Biochemist: A tyrosine stands out at this site on the target, a phosphotyrosine protein phosphatase I domain-containing protein from the Asgard group.

Target sequence: MRRVLFLCTGNSARSQMAEALLKHLGGTEYEVRSAGTKPQTHVNPFAIEVLKERGVPTEGLYPKLVNDFVNQEFDLVVTVCDSARQVCPHFPNAKQMEHWSLEDPAAFEGAYDEILFTFRETLEDIEGKIRNRILN

Starting 71-residue minibinder: GEEELRERLREEMREEVRERLREYFERQREEGKPPKQEDQMKLLEEIQREYPELDWDDVEEVMMEVLRELR

Co-folded model of the target and the binder:
Amino acid sequence: MRRVLFLCTGNSARSQMAEALLKHLGGTEYEVRSAGTKPQTHVNPFAIEVLKERGVPTEGLYPKLVNDFVNQEFDLVVTVCDSARQVCPHFPNAKQMEHWSLEDPAAFEGAYDEILFTFRETLEDIEGKIRNRILN
Amino acid sequence: GEEELRERLREEMREEVRERLREYFERQREEGKPPKQEDQMKLLEEIQREYPELDWDDVEEVMMEVLRELR
């Protein structure tokens, strides 16, 4: 079993979508978590919506503080936003670290359809990286 | 029974939330000011505090239903 941690600032959109999607695609071979340096109180509703559109389970997703994980060992730690990159030194036992520079769909301002489109694009980007860099 | 009454009250509260959210988003559309995502989240937190019988999934689901209805 491979243990993967996705890190973001808010742990509300990008890292949650990555956690949920890898859990779904990777199955029982992966233990997946996500966390934030400054977690929001709730997962972004548009992240939940696009995951549901794809049939990806969303039960049990919630923002978590990175400090809860710093003493754990991970096979892979992935930072998904530029500001979270600075927390990498706190995971000295991680076997591998990667940085995925993803645009923040939660910062996009527009109409409902435009926001949803942006989240779908982000989810597709995440899927591509998961398949190319994690699942191979 | 008491469980049936609780479910009816929850549905009534969901409908109250729906009307409030509909009015909010309709006003934003008329003013040409789509709300920021963080403002939508703050509104849901406020609503959940006013309706403690509804959990976050309830208020979130109602908001997304309203947004789909108004698109």
């Amino acid at each position: 079993m491979r243990r993967v941690l996705f890190l973001c600032t808010g742990n509300s959109a990008r890292s949650q979508m990555a956690e949920a999607l890898l859990k779904h695609l990777g199955g029982t071979e992966y233990e997946v978590r996500s966390a934030g340096t400054k977690p929001q109180t709730h997962v972004n509703p548009f992240a939940i919506e696009v995951l549901k559109e794809r049939g990806v389970p969303t039960e049990g997703l919630y923002p978590k503080l990175v400090n809860d994980f710093v003493n754990q060992e991970f096979d892979l730690v992935v930072t998904v936003c530029d500001s979270a990159r600075q927390v990498c030194p706190h995971f000295p036992n991680a076997k591998q670290m990667e940085h995925w520079s993803l645009e923040d769909p939660a910062a996009f301002e527009g109409a409902y359809d435009e926001i949803l489109f942006t989240f779908r694009e982000t989810l597709e980007d995440i899927e591509g990286k998961i398949r190319n860099r994690i699942l191979n | 029974g008491e469980e049936e009454l609780r479910e009816r009250l929850r549905e009534e509260m969901r409908e109250e939330v729906r009307e409030r959210l509909r009015e909010y988003f309709e006003r934003q559309r008329e003013e040409g000011k789509p709300p920021k995502q963080e403002d939508q989240m703050k509104l849901l937190e406020e609503i959940q505090r006013e309706y403690p019988e509804l959990d976050w999934d309830d208020v979130e689901e109602v908001m997304m239903e309203v947004l789909r209805e108004l698109r």

How do they meet?

Structural biologist: All structures and binding effects here are predictions, not experimental findings. That tyrosine, the target's Tyr112, touches the binder's Leu67, Arg68 and Arg71 on helix 3. From helix 2, the binder's Gln37 reaches a neighboring target loop. Each mutant is compared with the parent, the best design so far.

Biochemist: Does Trp56Phe + Arg71Gln help or hurt binding?

Structural biologist: It hurts badly, in the prediction. Phe56 rests on the target's His42 as tryptophan did. At the binder's tail, Gln71 still touches the target's Tyr112 but loses the salt bridge to Asp113, so the missing charge is the likelier cause.

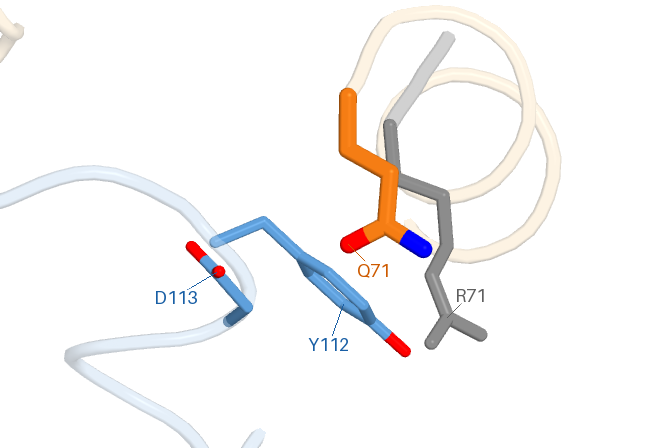
Arg71Gln beside Tyr112 and Asp113, with the old side chain gray, the new one orange and target residues blue. Each close-up shows one of several predicted models, with close polar atoms joined by dashes; the text follows the consensus of the predictions, so the two can differ.

Biochemist: Met41Phe + Glu45Thr: is binding up, down or flat?

Structural biologist: Predicted to be far down, with no reliable placement of the binder. On the parent's helix 2, Met41 lies against the target's His42, Asn44 and Pro45, while Glu45 hydrogen-bonds to Thr41. A rigid ring may fit poorly, or threonine may fall short.

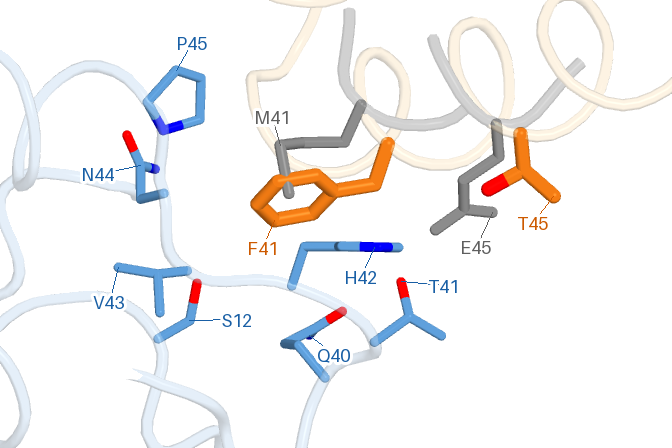
Met41Phe + Glu45Thr near the target's Thr41, His42, Asn44 and Pro45.

Biochemist: Will Glu45Asp + Met63Leu engage the target more strongly?

Structural biologist: No, much less strongly, the model says. Yet Asp45 keeps the hydrogen bond to the target's Thr41 and adds one to His42, and Leu63 on helix 3 still meets Pro45. The contacts don't explain the drop.

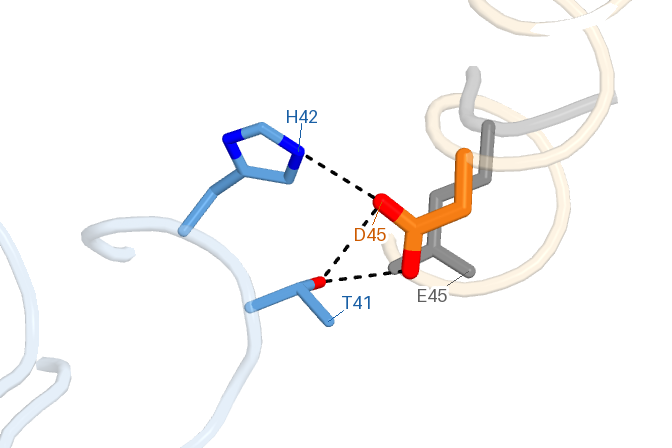
Glu45Asp beside the target's Thr41 and His42.

Biochemist: What does Lys36Arg + Glu60Tyr do to the interaction?

Structural biologist: Nothing notable; it is predicted to hold. Arg36, in a binder loop, adds a salt bridge to the target's Glu109, and Tyr60 on helix 3 reaches beyond Pro45 to Ile48. The extra contacts bring no clear gain, so the parent stays.

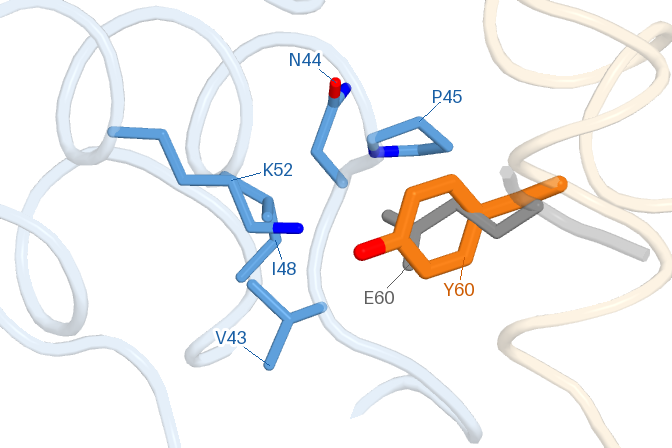
Glu60Tyr near the target's Pro45 and Ile48.

Biochemist: Is Gln37Arg + Arg71Leu a help or a hindrance?

Structural biologist: A severe hindrance, by prediction, leaving no dependable binding pose. The parent's Gln37 hydrogen-bonds to the target's Asn44 and the backbone of Pro105, Ala106 and Phe108, while nestling against Ile115 and Phe119. Its amide both donates and accepts hydrogen bonds, which arginine cannot mimic. Leu71 also gives up the tail's charge.

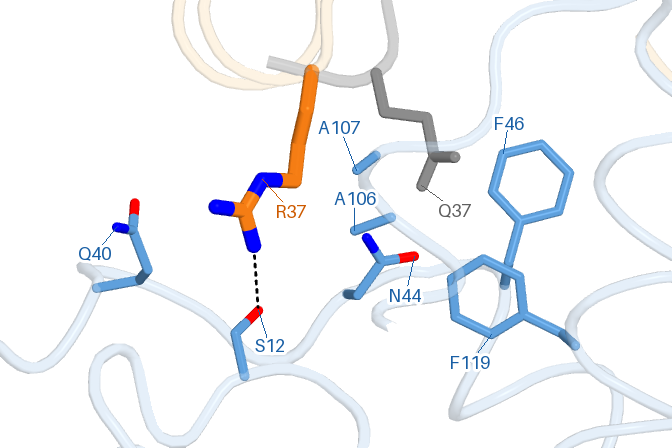
Gln37Arg among the target's Asn44, Phe46, Ala106 and Phe119.

Biochemist: Which way does binding go with Met63Trp + Met64Leu?

Structural biologist: Sharply down in the model, which finds no convincing complex. Both methionines cover the target's Pro45, and Met64 also meets Phe46 and Glu49. Tryptophan may be too bulky, though leucine's share is unknown.

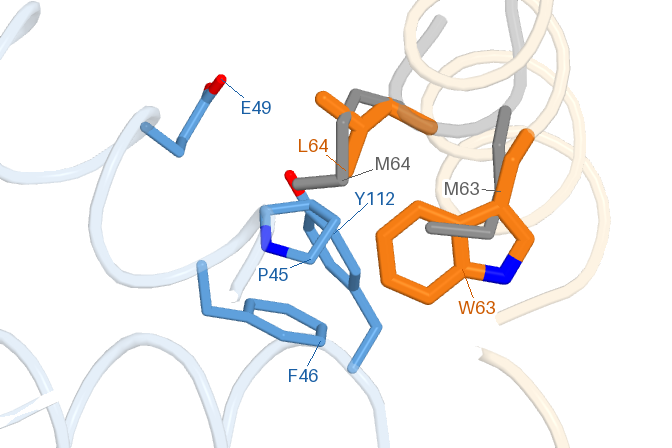
Met63Trp + Met64Leu near the target's Pro45, Phe46, Glu49 and Tyr112.

Biochemist: Does Gln37Lys + Arg71Lys give a stronger hold?

Structural biologist: No, a much weaker one is expected, and the pose is uncertain. Lys71 preserves the tail's charge, so suspicion falls on Lys37, which would put a charge in partly nonpolar surroundings without reproducing glutamine's hydrogen bonds.

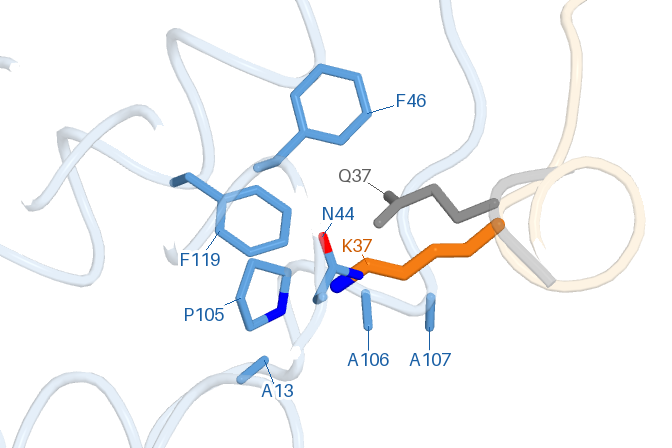
Gln37Lys laid onto the parent's pose, near the target's Asn44, Pro105, Ala106 and Phe119.

Biochemist: How does Met13Leu + Met64Ile change the interaction?

Structural biologist: It tightens the predicted interaction, and this becomes the parent. Position 13 on helix 1 has no lasting target contact either way. Ile64 narrows methionine's contacts to the target's Phe46, which the binder's Gln37 and Leu67 now touch too, while Glu60 reaches Ile48. A compact hydrophobic side chain may let its neighbors settle closer, though Leu13 could contribute indirectly.

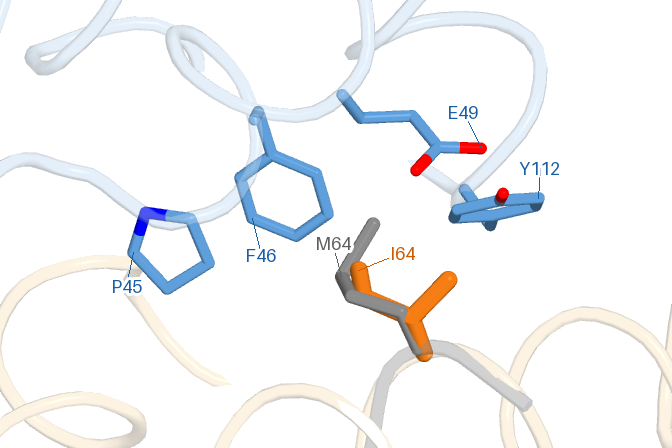
Met64Ile near the target's Pro45, Phe46, Glu49 and Tyr112.

Biochemist: Would Ile64His + Arg71Asn hurt or help?

Structural biologist: It hurts the computed binding greatly. His64 gains hydrogen bonds to the target's Tyr112 and Pro45 backbone, but the binder's Leu67 leaves Phe46. Asn71 trades the Asp113 salt bridge for a hydrogen bond and loses Tyr112. The new polar contacts apparently cannot repay the lost packing and charge.

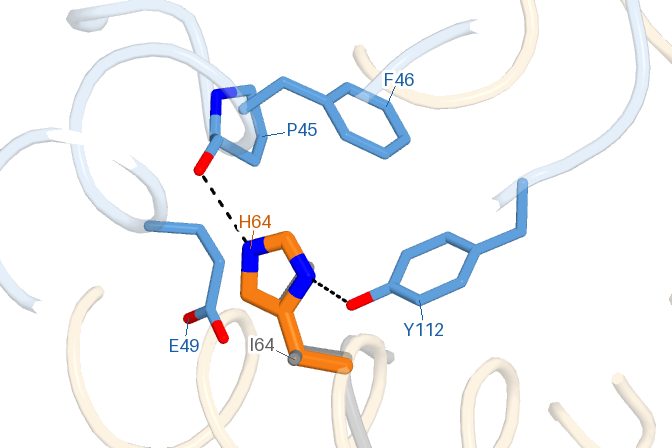
Ile64His near the target's Pro45, Phe46, Glu49 and Tyr112.

Biochemist: Up, down or flat for Met41Asn + Glu45His?

Structural biologist: Far down, with no settled pose predicted. Asparagine lacks methionine's long nonpolar surface for the target's His42 and Pro45, and histidine may miss glutamate's hydrogen bond to Thr41. Either could be responsible.

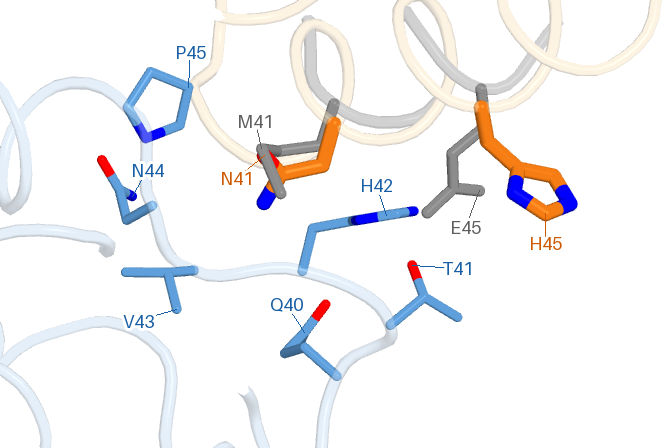
Met41Asn + Glu45His near the target's Thr41, His42, Asn44 and Pro45.

Biochemist: Will Glu60Asp + Leu67Arg bind more strongly?

Structural biologist: No, far less strongly by prediction, and the binder has no clear position. The parent's Glu60 lies on the target's Pro45 and Ile48, and Leu67 on Phe46 and Tyr112. A charge against those aromatic rings is plausibly costly, though Asp60 may share the blame.

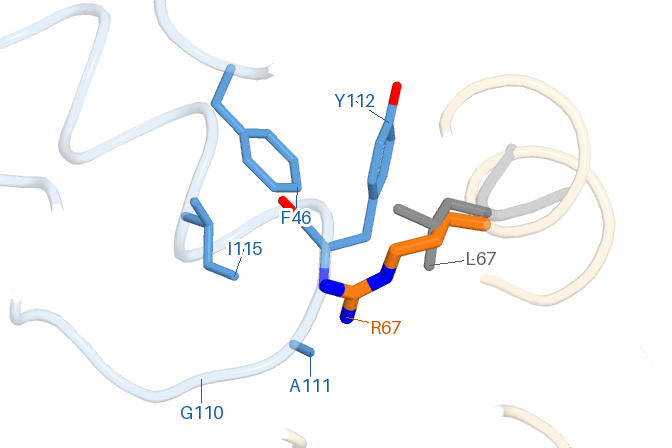
Leu67Arg near the target's Phe46, Tyr112 and Ile115.

Biochemist: What becomes of the interaction with Glu45Tyr + Arg71Val?

Structural biologist: It loosens greatly in the model, which cannot place the binder reliably. A bulky ring replaces the glutamate that meets the target's Thr41 and His42, and valine cannot form a salt bridge with Asp113. Both ends of the interface may suffer.

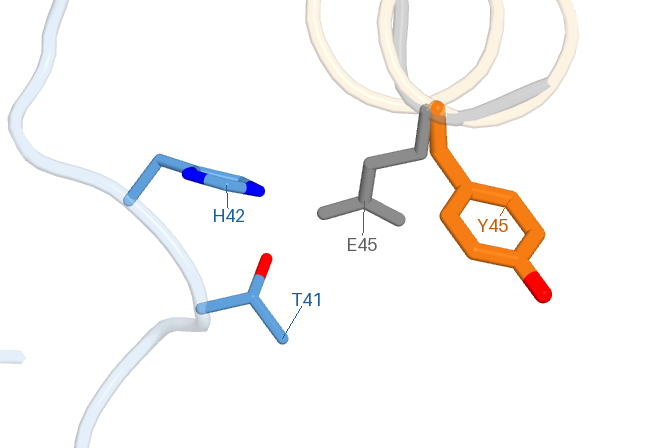
Glu45Tyr laid onto the parent's pose, beside the target's Thr41 and His42.

Biochemist: Does Pro35Ile + Asp55Glu help or hurt?

Structural biologist: It helps predicted binding, and both mutations carry forward. Neither loop position had a persistent target contact, and Glu55 still has none. Ile35, however, packs against the target's Tyr112 and Ile115 and makes a backbone hydrogen bond with Gly110. Isoleucine offers a branched hydrophobic side chain and the backbone NH that proline lacks, so it probably supplies the gain.

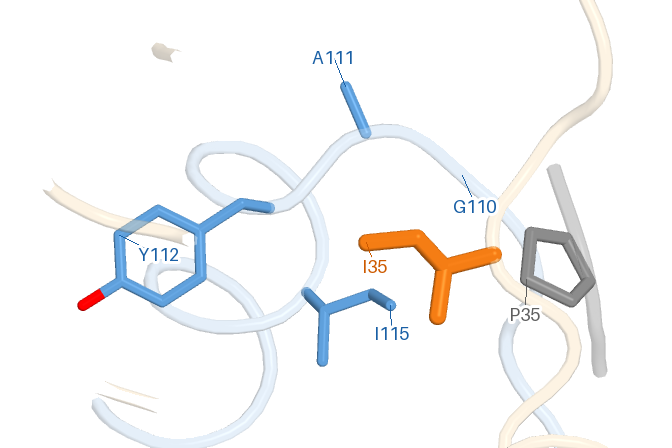
Pro35Ile beside the target's Gly110, Ala111, Tyr112 and Ile115.

Biochemist: Where does Gln48Arg + Leu67Arg send binding?

Structural biologist: Steeply down, as computed. On helix 2, position 48 loses its faint contact with the target's His42. Arg67 still touches Phe46 and Tyr112, but the binder's Gln40 and Arg68, respectively, lose those rings. A charge here may unsettle the surrounding packing.

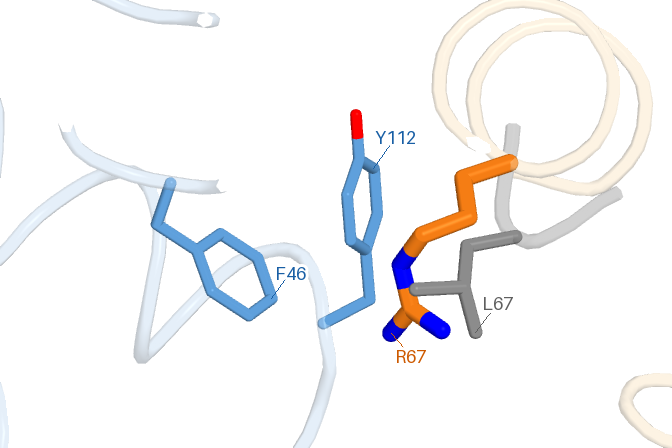
Leu67Arg beside the target's Phe46 and Tyr112.

Biochemist: Can Glu60Asn + Leu67Ser engage more strongly?

Structural biologist: No, the predicted hold is much weaker. Asn60 loses the target's Ile48, and Ser67 loses Phe46. The binder's Arg68 also leaves Tyr112, and Glu45 drops its hydrogen bond to Thr41. Serine is probably too small and polar to replace leucine.

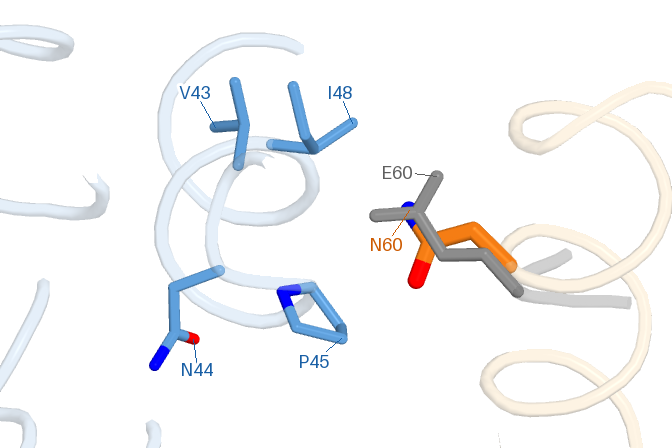
Glu60Asn near the target's Pro45 and Ile48.

Biochemist: What does Trp56Phe + Glu60Gly do?

Structural biologist: It tightens the modelled interaction, giving a new parent. Phe56 on helix 3 keeps the target's His42, while Gly60 loses Ile48 and only grazes Pro45. The binder's Met41 gains Asn44, Glu45 gains His42 and Ile64 gains Pro45, although Gln40 and Leu67 lose Phe46. Less bulk may allow closer seating, but neither mutation is isolated. The result also suggests that Arg71Gln caused the earlier drop when paired with Trp56Phe.

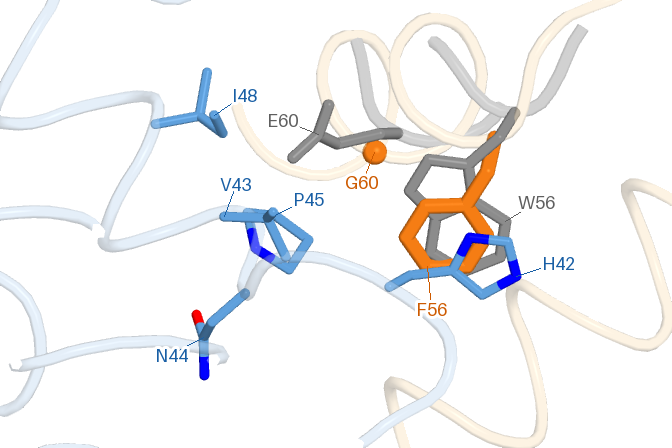
Trp56Phe + Glu60Gly near the target's His42, Pro45 and Ile48.

Biochemist: Does Gly1Met + Asp39Glu hurt or help?

Structural biologist: Neither, according to the prediction, so the parent stays. The binder's first residue and position 39 on helix 2 make no sustained target contact before or after. Its Ile35 picks up the target's Ala111 without evident benefit.

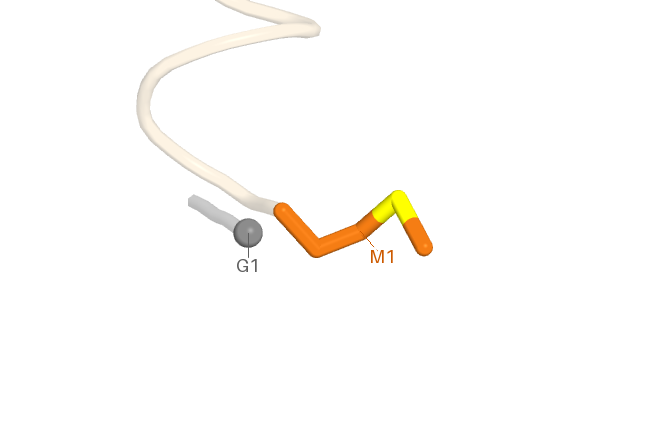
Gly1Met, with no target residue close enough to draw.

Biochemist: And Glu26Gln + Glu31Ala: up, down or flat?

Structural biologist: Predicted flat, and not kept. Both mutations remove a charge from helix 1, at positions that have no steady hold on the target with either side chain.

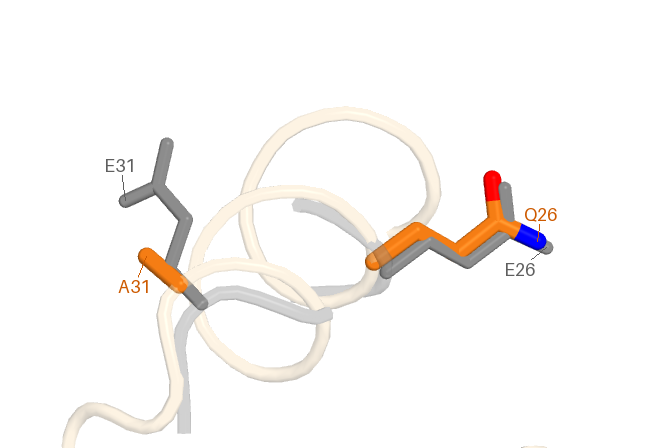
Glu26Gln + Glu31Ala, with no target residue near enough to show.

Biochemist: Which design is best overall?

Structural biologist: The one carrying Met13Leu + Pro35Ile + Asp55Glu + Trp56Phe + Glu60Gly + Met64Ile. Its predicted binding is far better than the start's, and its interface is modelled with confidence.

Final sequence: GEEELRERLREELREEVRERLREYFERQREEGKPIKQEDQMKLLEEIQREYPELEFDDVGEVMIEVLRELR

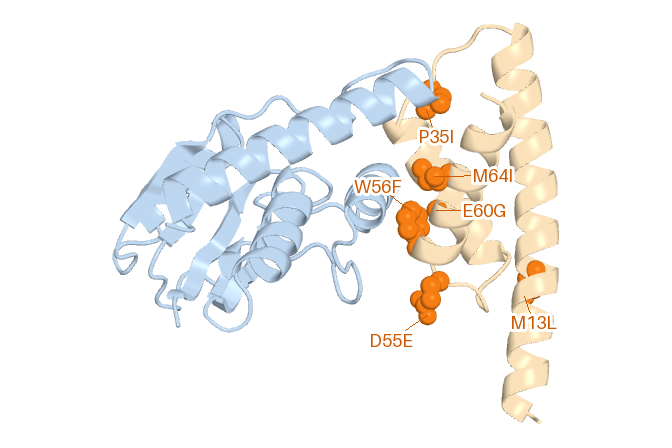
The final complex, with the target pale blue, the binder pale orange and side chains that differ from the start as orange spheres.

Biochemist: So what does this target want from a binder?

Structural biologist: The predictions favor glutamine at binder position 37, hydrogen-bonding to the target's Asn44 and loop backbone. They favor hydrophobic cover for the target's Tyr112 from Ile35 and Leu67, and for the patch around Pro45 and Phe46 from Met41, Met63 and Ile64. Near the target's Thr41 and His42, they favor the binder's Glu45 and an aromatic ring at 56, with Phe56 working well alongside Gly60. The binder's Glu61, Arg68 and Arg71 complete the interface through salt bridges to the target's Lys52, Glu49 and Asp113, respectively.

Since mutations came in pairs, individual assignments remain inferences. Still, the predictions argue against a positive charge at binder position 37, polar or charged residues at 64 and 67, bulky rings at 41 and 63, and replacing Glu45 or Arg71.